Engineer: An exposed phenylalanine sits among hydrophobic strand residues on our target, the C-type lysozyme inhibitor domain-containing protein from Rhodoplanes elegans.

The target sequence is: MYITASAIVISLVVAAGAQEGQRLSCTGAMIEPTALAKTPQTIQVTVKSGNVSVDAGGKTTDARVVSNNTIQLKFEAGDLVGEYFHYTGQLFIIYPSGHLAQMTCSKK

The starting nanobody is: EVQLQASGGGLVQAGGSLRLSCAASRSLSGIIRTGWYRQAPGKQRELVASIFFNGYTYYPDSVKGRFAISRDNAENTVYLQMNSLKPEDTAVYYCNTWDLALRSFWGQGTQVTVSS

Backbone model:
Amino acid sequence: MYITASAIVISLVVAAGAQEGQRLSCTGAMIEPTALAKTPQTIQVTVKSGNVSVDAGGKTTDARVVSNNTIQLKFEAGDLVGEYFHYTGQLFIIYPSGHLAQMTCSKK
Amino acid sequence: EVQLQASGGGLVQAGGSLRLSCAASRSLSGIIRTGWYRQAPGKQRELVASIFFNGYTYYPDSVKGRFAISRDNAENTVYLQMNSLKPEDTAVYYCNTWDLALRSFWGQGTQVTVSS
């Protein structure tokens, strides 16, 4: 007697944090170090194999995942630091120049 | 809304040190960046230090290695430690915060005077 509803269905993997291949389409602002100027910004973030690929303005930066949990995806490349918060959909990137990207992302 | 109170300015000899404080009227938890700025007579205001929500900091080359920004969340206060002060550091110093709603708040200035 075999009803294909096997125990395999019961062993569903509960994802914690961003999944391999996850893409984020982000829009927001680049805030100048001087505090009072900001410009529109669009970026794409892709998660792959312990890294993220940050594509902004046709430039791709590969960044190492520092933490990936239910609260946030955190990554860095040299002095660049990025933090994406799952609950709010917000992404922050702090650049070595002192610029701050404040973004809202949608999952693709 | 955040009210900011800057303090700790004064007169100091060249080569000396001074610590500025910027006390916030409420928790800093909604603040994404706090910065110290200065303005000398006849000059435009310039950034001297930033601290971000995650504890990262930024300094322009003119003060890098001499100034240090820090935050005490229990005290709702951001500090600027200024070392190896030069007469060129003479200015009114201001603190500023930037919140999650993209609102910017400024404190009163505090005078720093470095004598040669």

Analyst: Every structure and outcome here is computed, and none has been tested experimentally. Numbering runs sequentially along each chain, without an antibody scheme.

Engineer: What does R33N/F53L/Y58D/S104H do? Binder Arg33 and Tyr58 hydrogen-bond to the target backbone, binder Phe53 rests against target Glu83, Phe85 and Phe92, and binder Ser104 has no lasting contact.

Analyst: It is expected to hurt badly. No reliable pose emerges, so contacts cannot tell us which substitution is responsible.

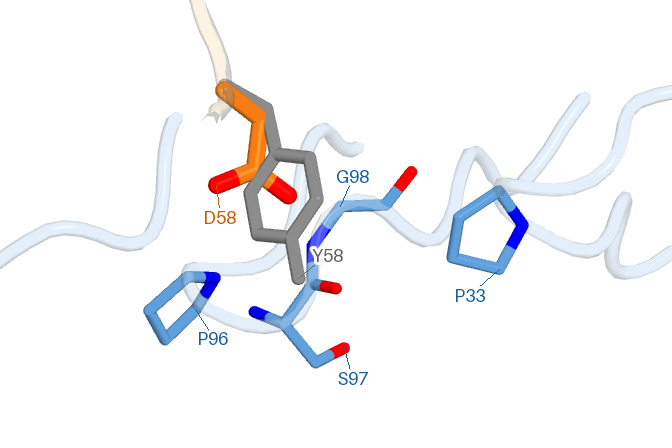
Y58D overlaid on the earlier pose near target Ser97 and Gly98, with the old side chain gray, the new orange and the target blue. In every panel, a dashed line is a polar contact in that particular model; the description keeps to bonds found in a majority of the models.

Engineer: And R33M/N54R? Binder Arg33 in CDR1 bonds to the backbone of target Glu32, and binder Asn54 in CDR2 to target Glu83.

Analyst: No real change is expected, so the start stays. Methionine meets target Pro33, while arginine forms a salt bridge with target Glu83 but approaches the target's positive Lys74. Gains and costs may cancel.

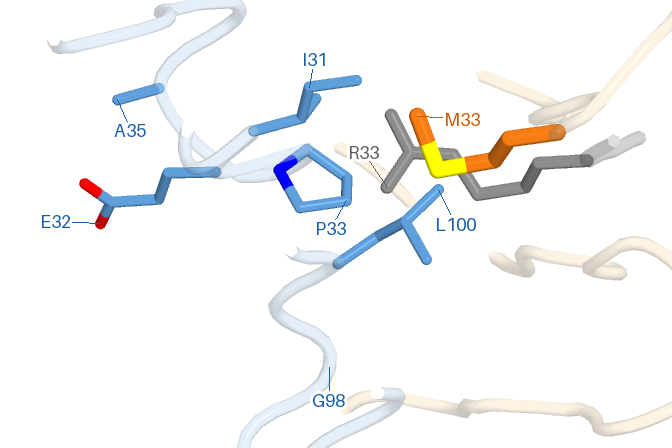
R33M beside target Glu32 and Pro33.

Engineer: What about F52I/F53L/W98Y/L100Y? The original CDR2 and CDR3 residues cover target Ile31, Phe92, Ile94 and Leu100, among others.

Analyst: That is expected to hurt. The pose shifts, binder Leu53 lands on target Val81, and the hydrogen bonds to target Glu32 and Glu83 disappear. The reshaped surface probably fits the hydrophobic patch less well.

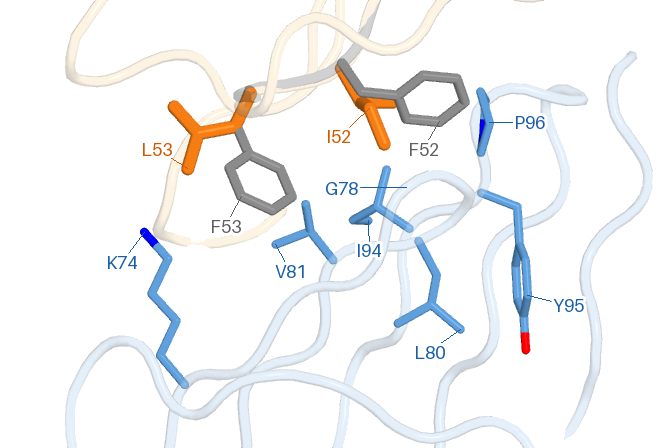
F52I/F53L near target Leu80, Val81 and Ile94, with the old binder overlaid on the new pose.

Engineer: N54D/Y56L replaces the binder's partners for target Glu83 and Val81. How does it fare?

Analyst: The pair is expected to hurt greatly, leaving no dependable pose. Aspartate may repel target Glu83, though its effect isn't isolated.

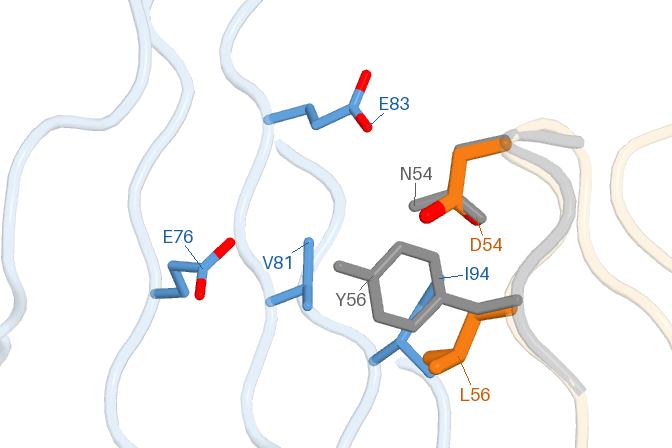
N54D/Y56L overlaid on the earlier pose near target Val81 and Glu83.

Engineer: And L100F alone? Binder Leu100 in CDR3 touches target Phe92, and its backbone bonds to target Gln102.

Analyst: It is expected to hurt. Phenylalanine keeps both contacts, while binder Arg33 loses its bond to target Glu32. The local contacts don't explain the setback.

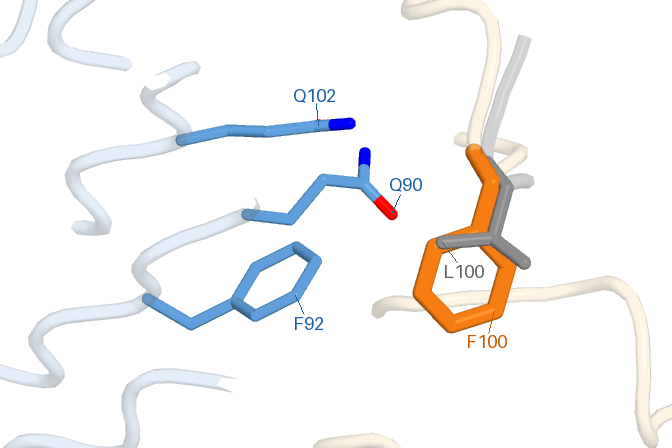
L100F beside target Phe92 and Gln102.

Engineer: How about I32F/F52Q/Y58F/N96D? Binder Ile32 and Phe52 share target Leu100, binder Tyr58 lies along target Ser97 and Gly98, and binder Asn96 grazes target Ala35.

Analyst: This is expected to hurt severely, and the binder's placement becomes uncertain. Polar glutamine may suit the hydrophobic patch poorly, but any of the four could contribute.

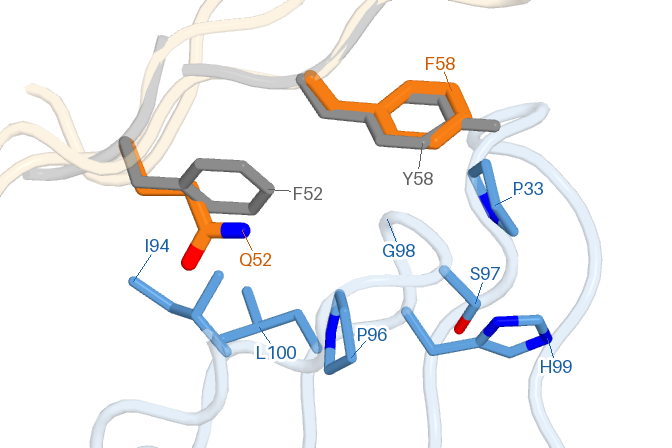
Y58F/F52Q overlaid on the earlier pose near target Ile94, Ser97 and Leu100.

Engineer: What of Y56R/L102W? Binder Tyr56 in CDR2 lies against target Val81, and binder Leu102 in CDR3 against target Ile31 and Gln102.

Analyst: This design is expected to help and becomes the running best. Arginine forms a salt bridge with target Asp79 and bonds to its backbone, while tryptophan additionally reaches target Ala29 and Lys38. Charge pairing or broader packing could be responsible.

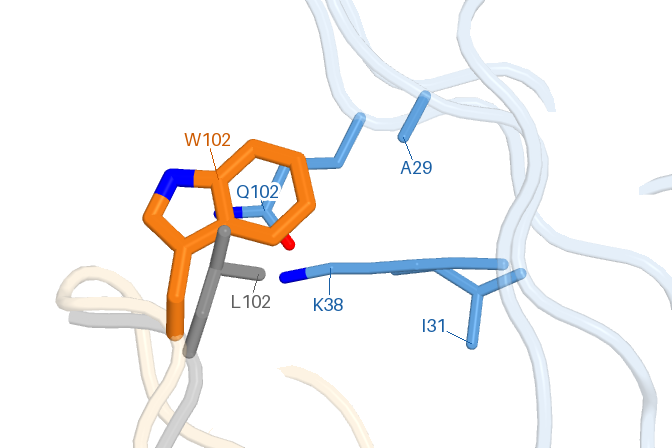
L102W beside target Ala29, Ile31, Lys38 and Gln102.

Engineer: What does R56L do to that? Binder Arg56 contacts target Asp79, Val81 and Ile94.

Analyst: Little difference is expected, so arginine stays. Leucine keeps target Val81 and Ile94 without the salt bridge, suggesting that the charge pair is dispensable.

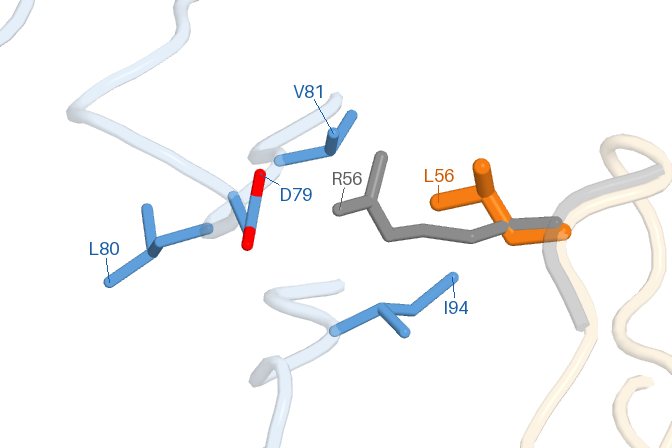
R56L beside target Asp79, Val81 and Ile94.

Engineer: And R33L? Binder Arg33 still bonds to the backbone of target Glu32.

Analyst: The substitution is expected to help and joins the running best. Leucine settles against target Pro33, as does the binder's framework Tyr37. Nonpolar contact with the proline ring may outweigh the lost hydrogen bonds. Methionine reaches it too, but that effect cannot be separated from N54R.

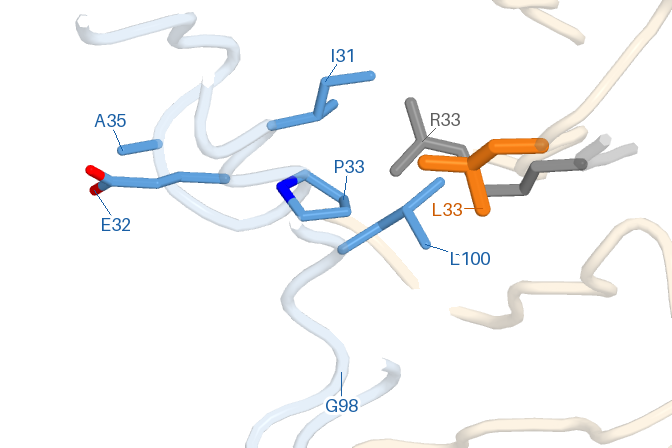
R33L beside target Glu32 and Pro33.

Engineer: What happens with I32V/F52Y/Y58N/D99S? Binder Ile32 touches target Phe92, Leu100 and Gln102, binder Phe52 and Tyr58 share target Gly98, and binder Asp99 brushes target Gln102.

Analyst: Together they are expected to hurt. Tyrosine and serine add hydrogen bonds, but valine loses target Gln102 and asparagine hardly reaches the target loop. The shorter side chains may give up too much packing.

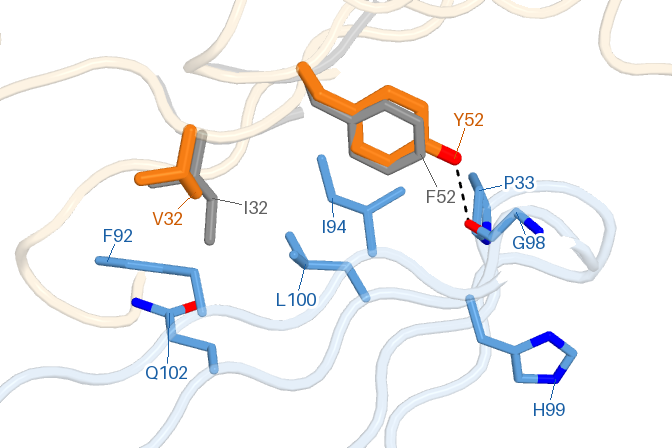
F52Y/I32V near target Phe92, Ile94, Gly98 and Leu100.

Engineer: And F53L by itself? Binder Phe53 rests on target Glu83, Phe85 and Phe92.

Analyst: That single substitution is expected to hurt badly, with no trustworthy pose. Leucine is also hydrophobic, so the ring's size and flat shape probably matter against the target's aromatic residues.

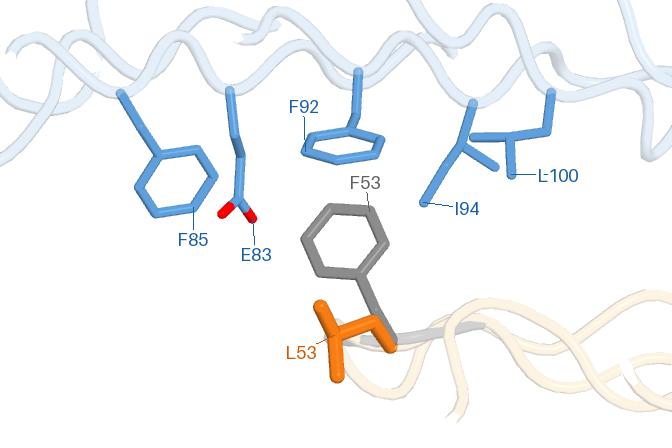
F53L overlaid on the earlier pose near target Glu83, Phe85 and Phe92.

Engineer: How does S50Y/F52S/D99E/W102F fare? Binder Ser50 and Asp99 make only glancing contact. Binder Phe52 covers target Ile94, Gly98 and Leu100, and binder Trp102 spans target Ala29, Ile31, Lys38 and Gln102.

Analyst: It is expected to hurt greatly, and no clear pose forms. Serine may leave the hydrophobic patch uncovered, though the other substitutions could share the blame.

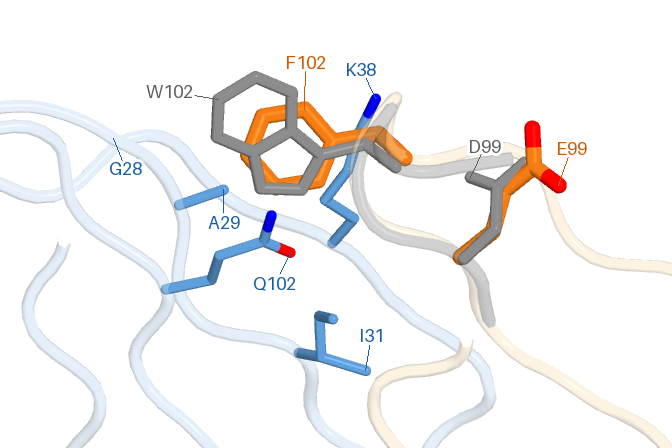
W102F/D99E overlaid on the earlier pose near target Ile31, Lys38 and Gln102.

Engineer: What about F52Y/Y58R/L100R/W102G? Besides binder Phe52 and Trp102, it replaces the tyrosine on target Ser97 and Gly98 and the leucine on target Phe92.

Analyst: The combination is expected to help, and all four carry forward. Binder Tyr52 bonds to the backbone of target Gly98, and binder Arg58 to that of target Pro96 and Ser97. Binder Arg100 still touches target Phe92 and gains a bond from its own backbone to target Gln90, while the glycine backbone bonds to target Lys38. Adding hydrogen bonds while keeping the central packing may explain it, but no substitution earns credit alone.

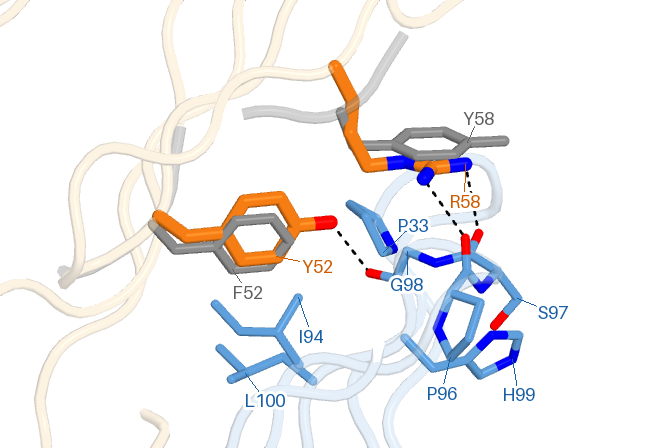
F52Y/Y58R beside target Ile94, Pro96, Ser97 and Gly98.

Engineer: And L33V/N54K? Binder Leu33 now touches target Pro33 and Leu100, while binder Asn54 only skims target Val81, Glu83 and Ile94.

Analyst: This design is expected to hurt severely and has no settled pose. Valine may be too short, or lysine may be repelled by target Lys74.

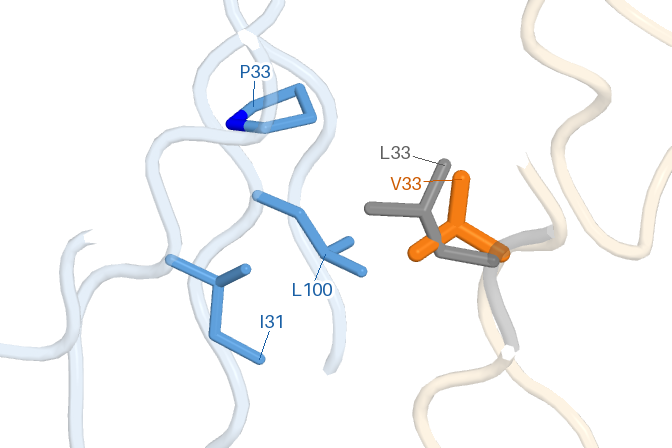
L33V overlaid on the earlier pose near target Ile31, Pro33 and Leu100.

Engineer: What does W98Y do? Binder Trp98 lies against target Ile31 and Lys38.

Analyst: It is expected to be neutral, and tryptophan stays. Tyrosine keeps only target Ile31, so a smaller ring appears sufficient.

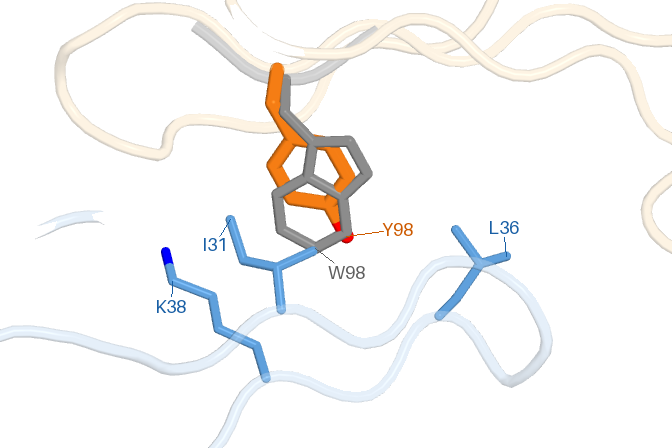
W98Y beside target Ile31, Leu36 and Lys38.

Engineer: And R58S? Binder Arg58 bonds to the backbone of target Pro96 and Ser97 and touches target Gly98.

Analyst: No appreciable change is expected, so the running best stands. Serine makes no lasting contact, suggesting that those loop bonds add little, perhaps because water can replace them.

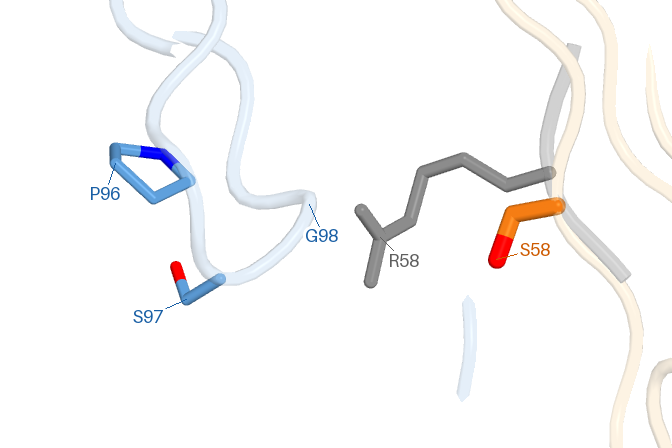
R58S beside target Pro96, Ser97 and Gly98.

Engineer: How about L33I/Y52I/F53H/N96F? The first three original residues together cover target Pro33, Phe92, Ile94 and Leu100, and binder Asn96 grazes target Leu36.

Analyst: They are expected to hurt badly, with no reliable placement. Losing one ring and making its neighbor more polar plausibly disrupts the central packing, though neither effect is isolated.

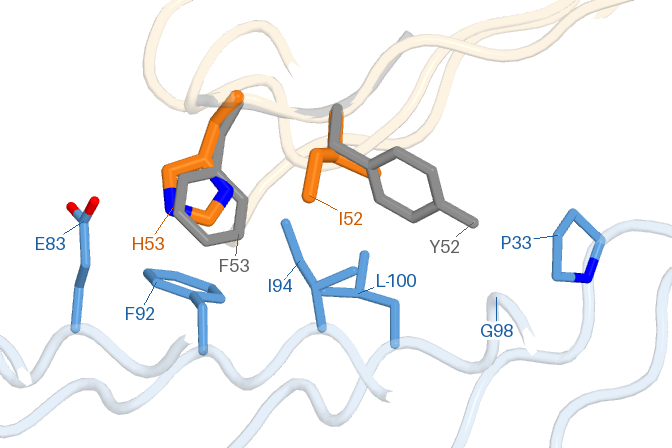
F53H/Y52I overlaid on the earlier pose near target Phe92, Ile94 and Leu100.

Engineer: What of I32V/R56F? Binder Ile32 touches target Phe92, Leu100 and Gln102. Binder Arg56 bonds to the backbone of target Asp79 and rests on target Ile94.

Analyst: The pair is expected to hurt. Valine again loses target Gln102, and phenylalanine meets only target Val81. Both designs containing I32V fall behind, hinting that isoleucine's extra carbon matters, but each includes other substitutions.

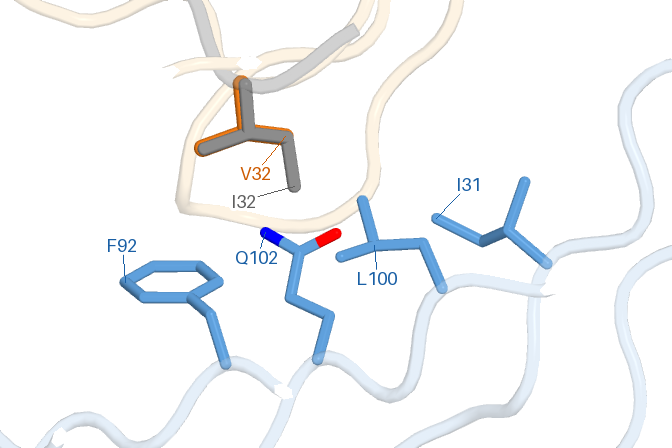
I32V beside target Phe92, Leu100 and Gln102.

Engineer: Which design is best overall?

Analyst: The one carrying R33L/F52Y/Y56R/Y58R/L100R/L102G relative to the start. Together these are expected to help greatly, and the interface is predicted with confidence.

Its sequence is: EVQLQASGGGLVQAGGSLRLSCAASRSLSGIILTGWYRQAPGKQRELVASIYFNGRTRYPDSVKGRFAISRDNAENTVYLQMNSLKPEDTAVYYCNTWDRAGRSFWGQGTQVTVSS

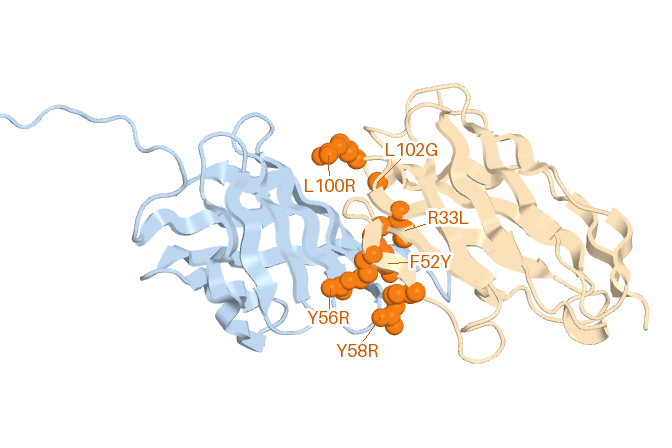
The final complex, with the target pale blue, the binder pale orange and side chains that differ from the start as orange spheres.

Engineer: So what does this target want from a binder?

Analyst: The predictions favor hydrophobic cover over target Phe92, Ile94 and Leu100. Binder Phe53 has the clearest support, with weaker evidence for an aromatic ring at binder position 52 and isoleucine at 32. Binder Leu33 suits target Pro33, alongside framework Tyr37 and Leu47, and either tryptophan or tyrosine at binder position 98 covers target Ile31.

The edges appear more tolerant. Binder position 56 accepts arginine or leucine, and 58 arginine or serine. Binder Arg100 and Gly102 offer backbone hydrogen bonds, though they are favored only as part of a group. The predictions argue against shrinking the central side chains, against phenylalanine at binder position 100 and, less certainly, against aspartate or lysine at binder position 54.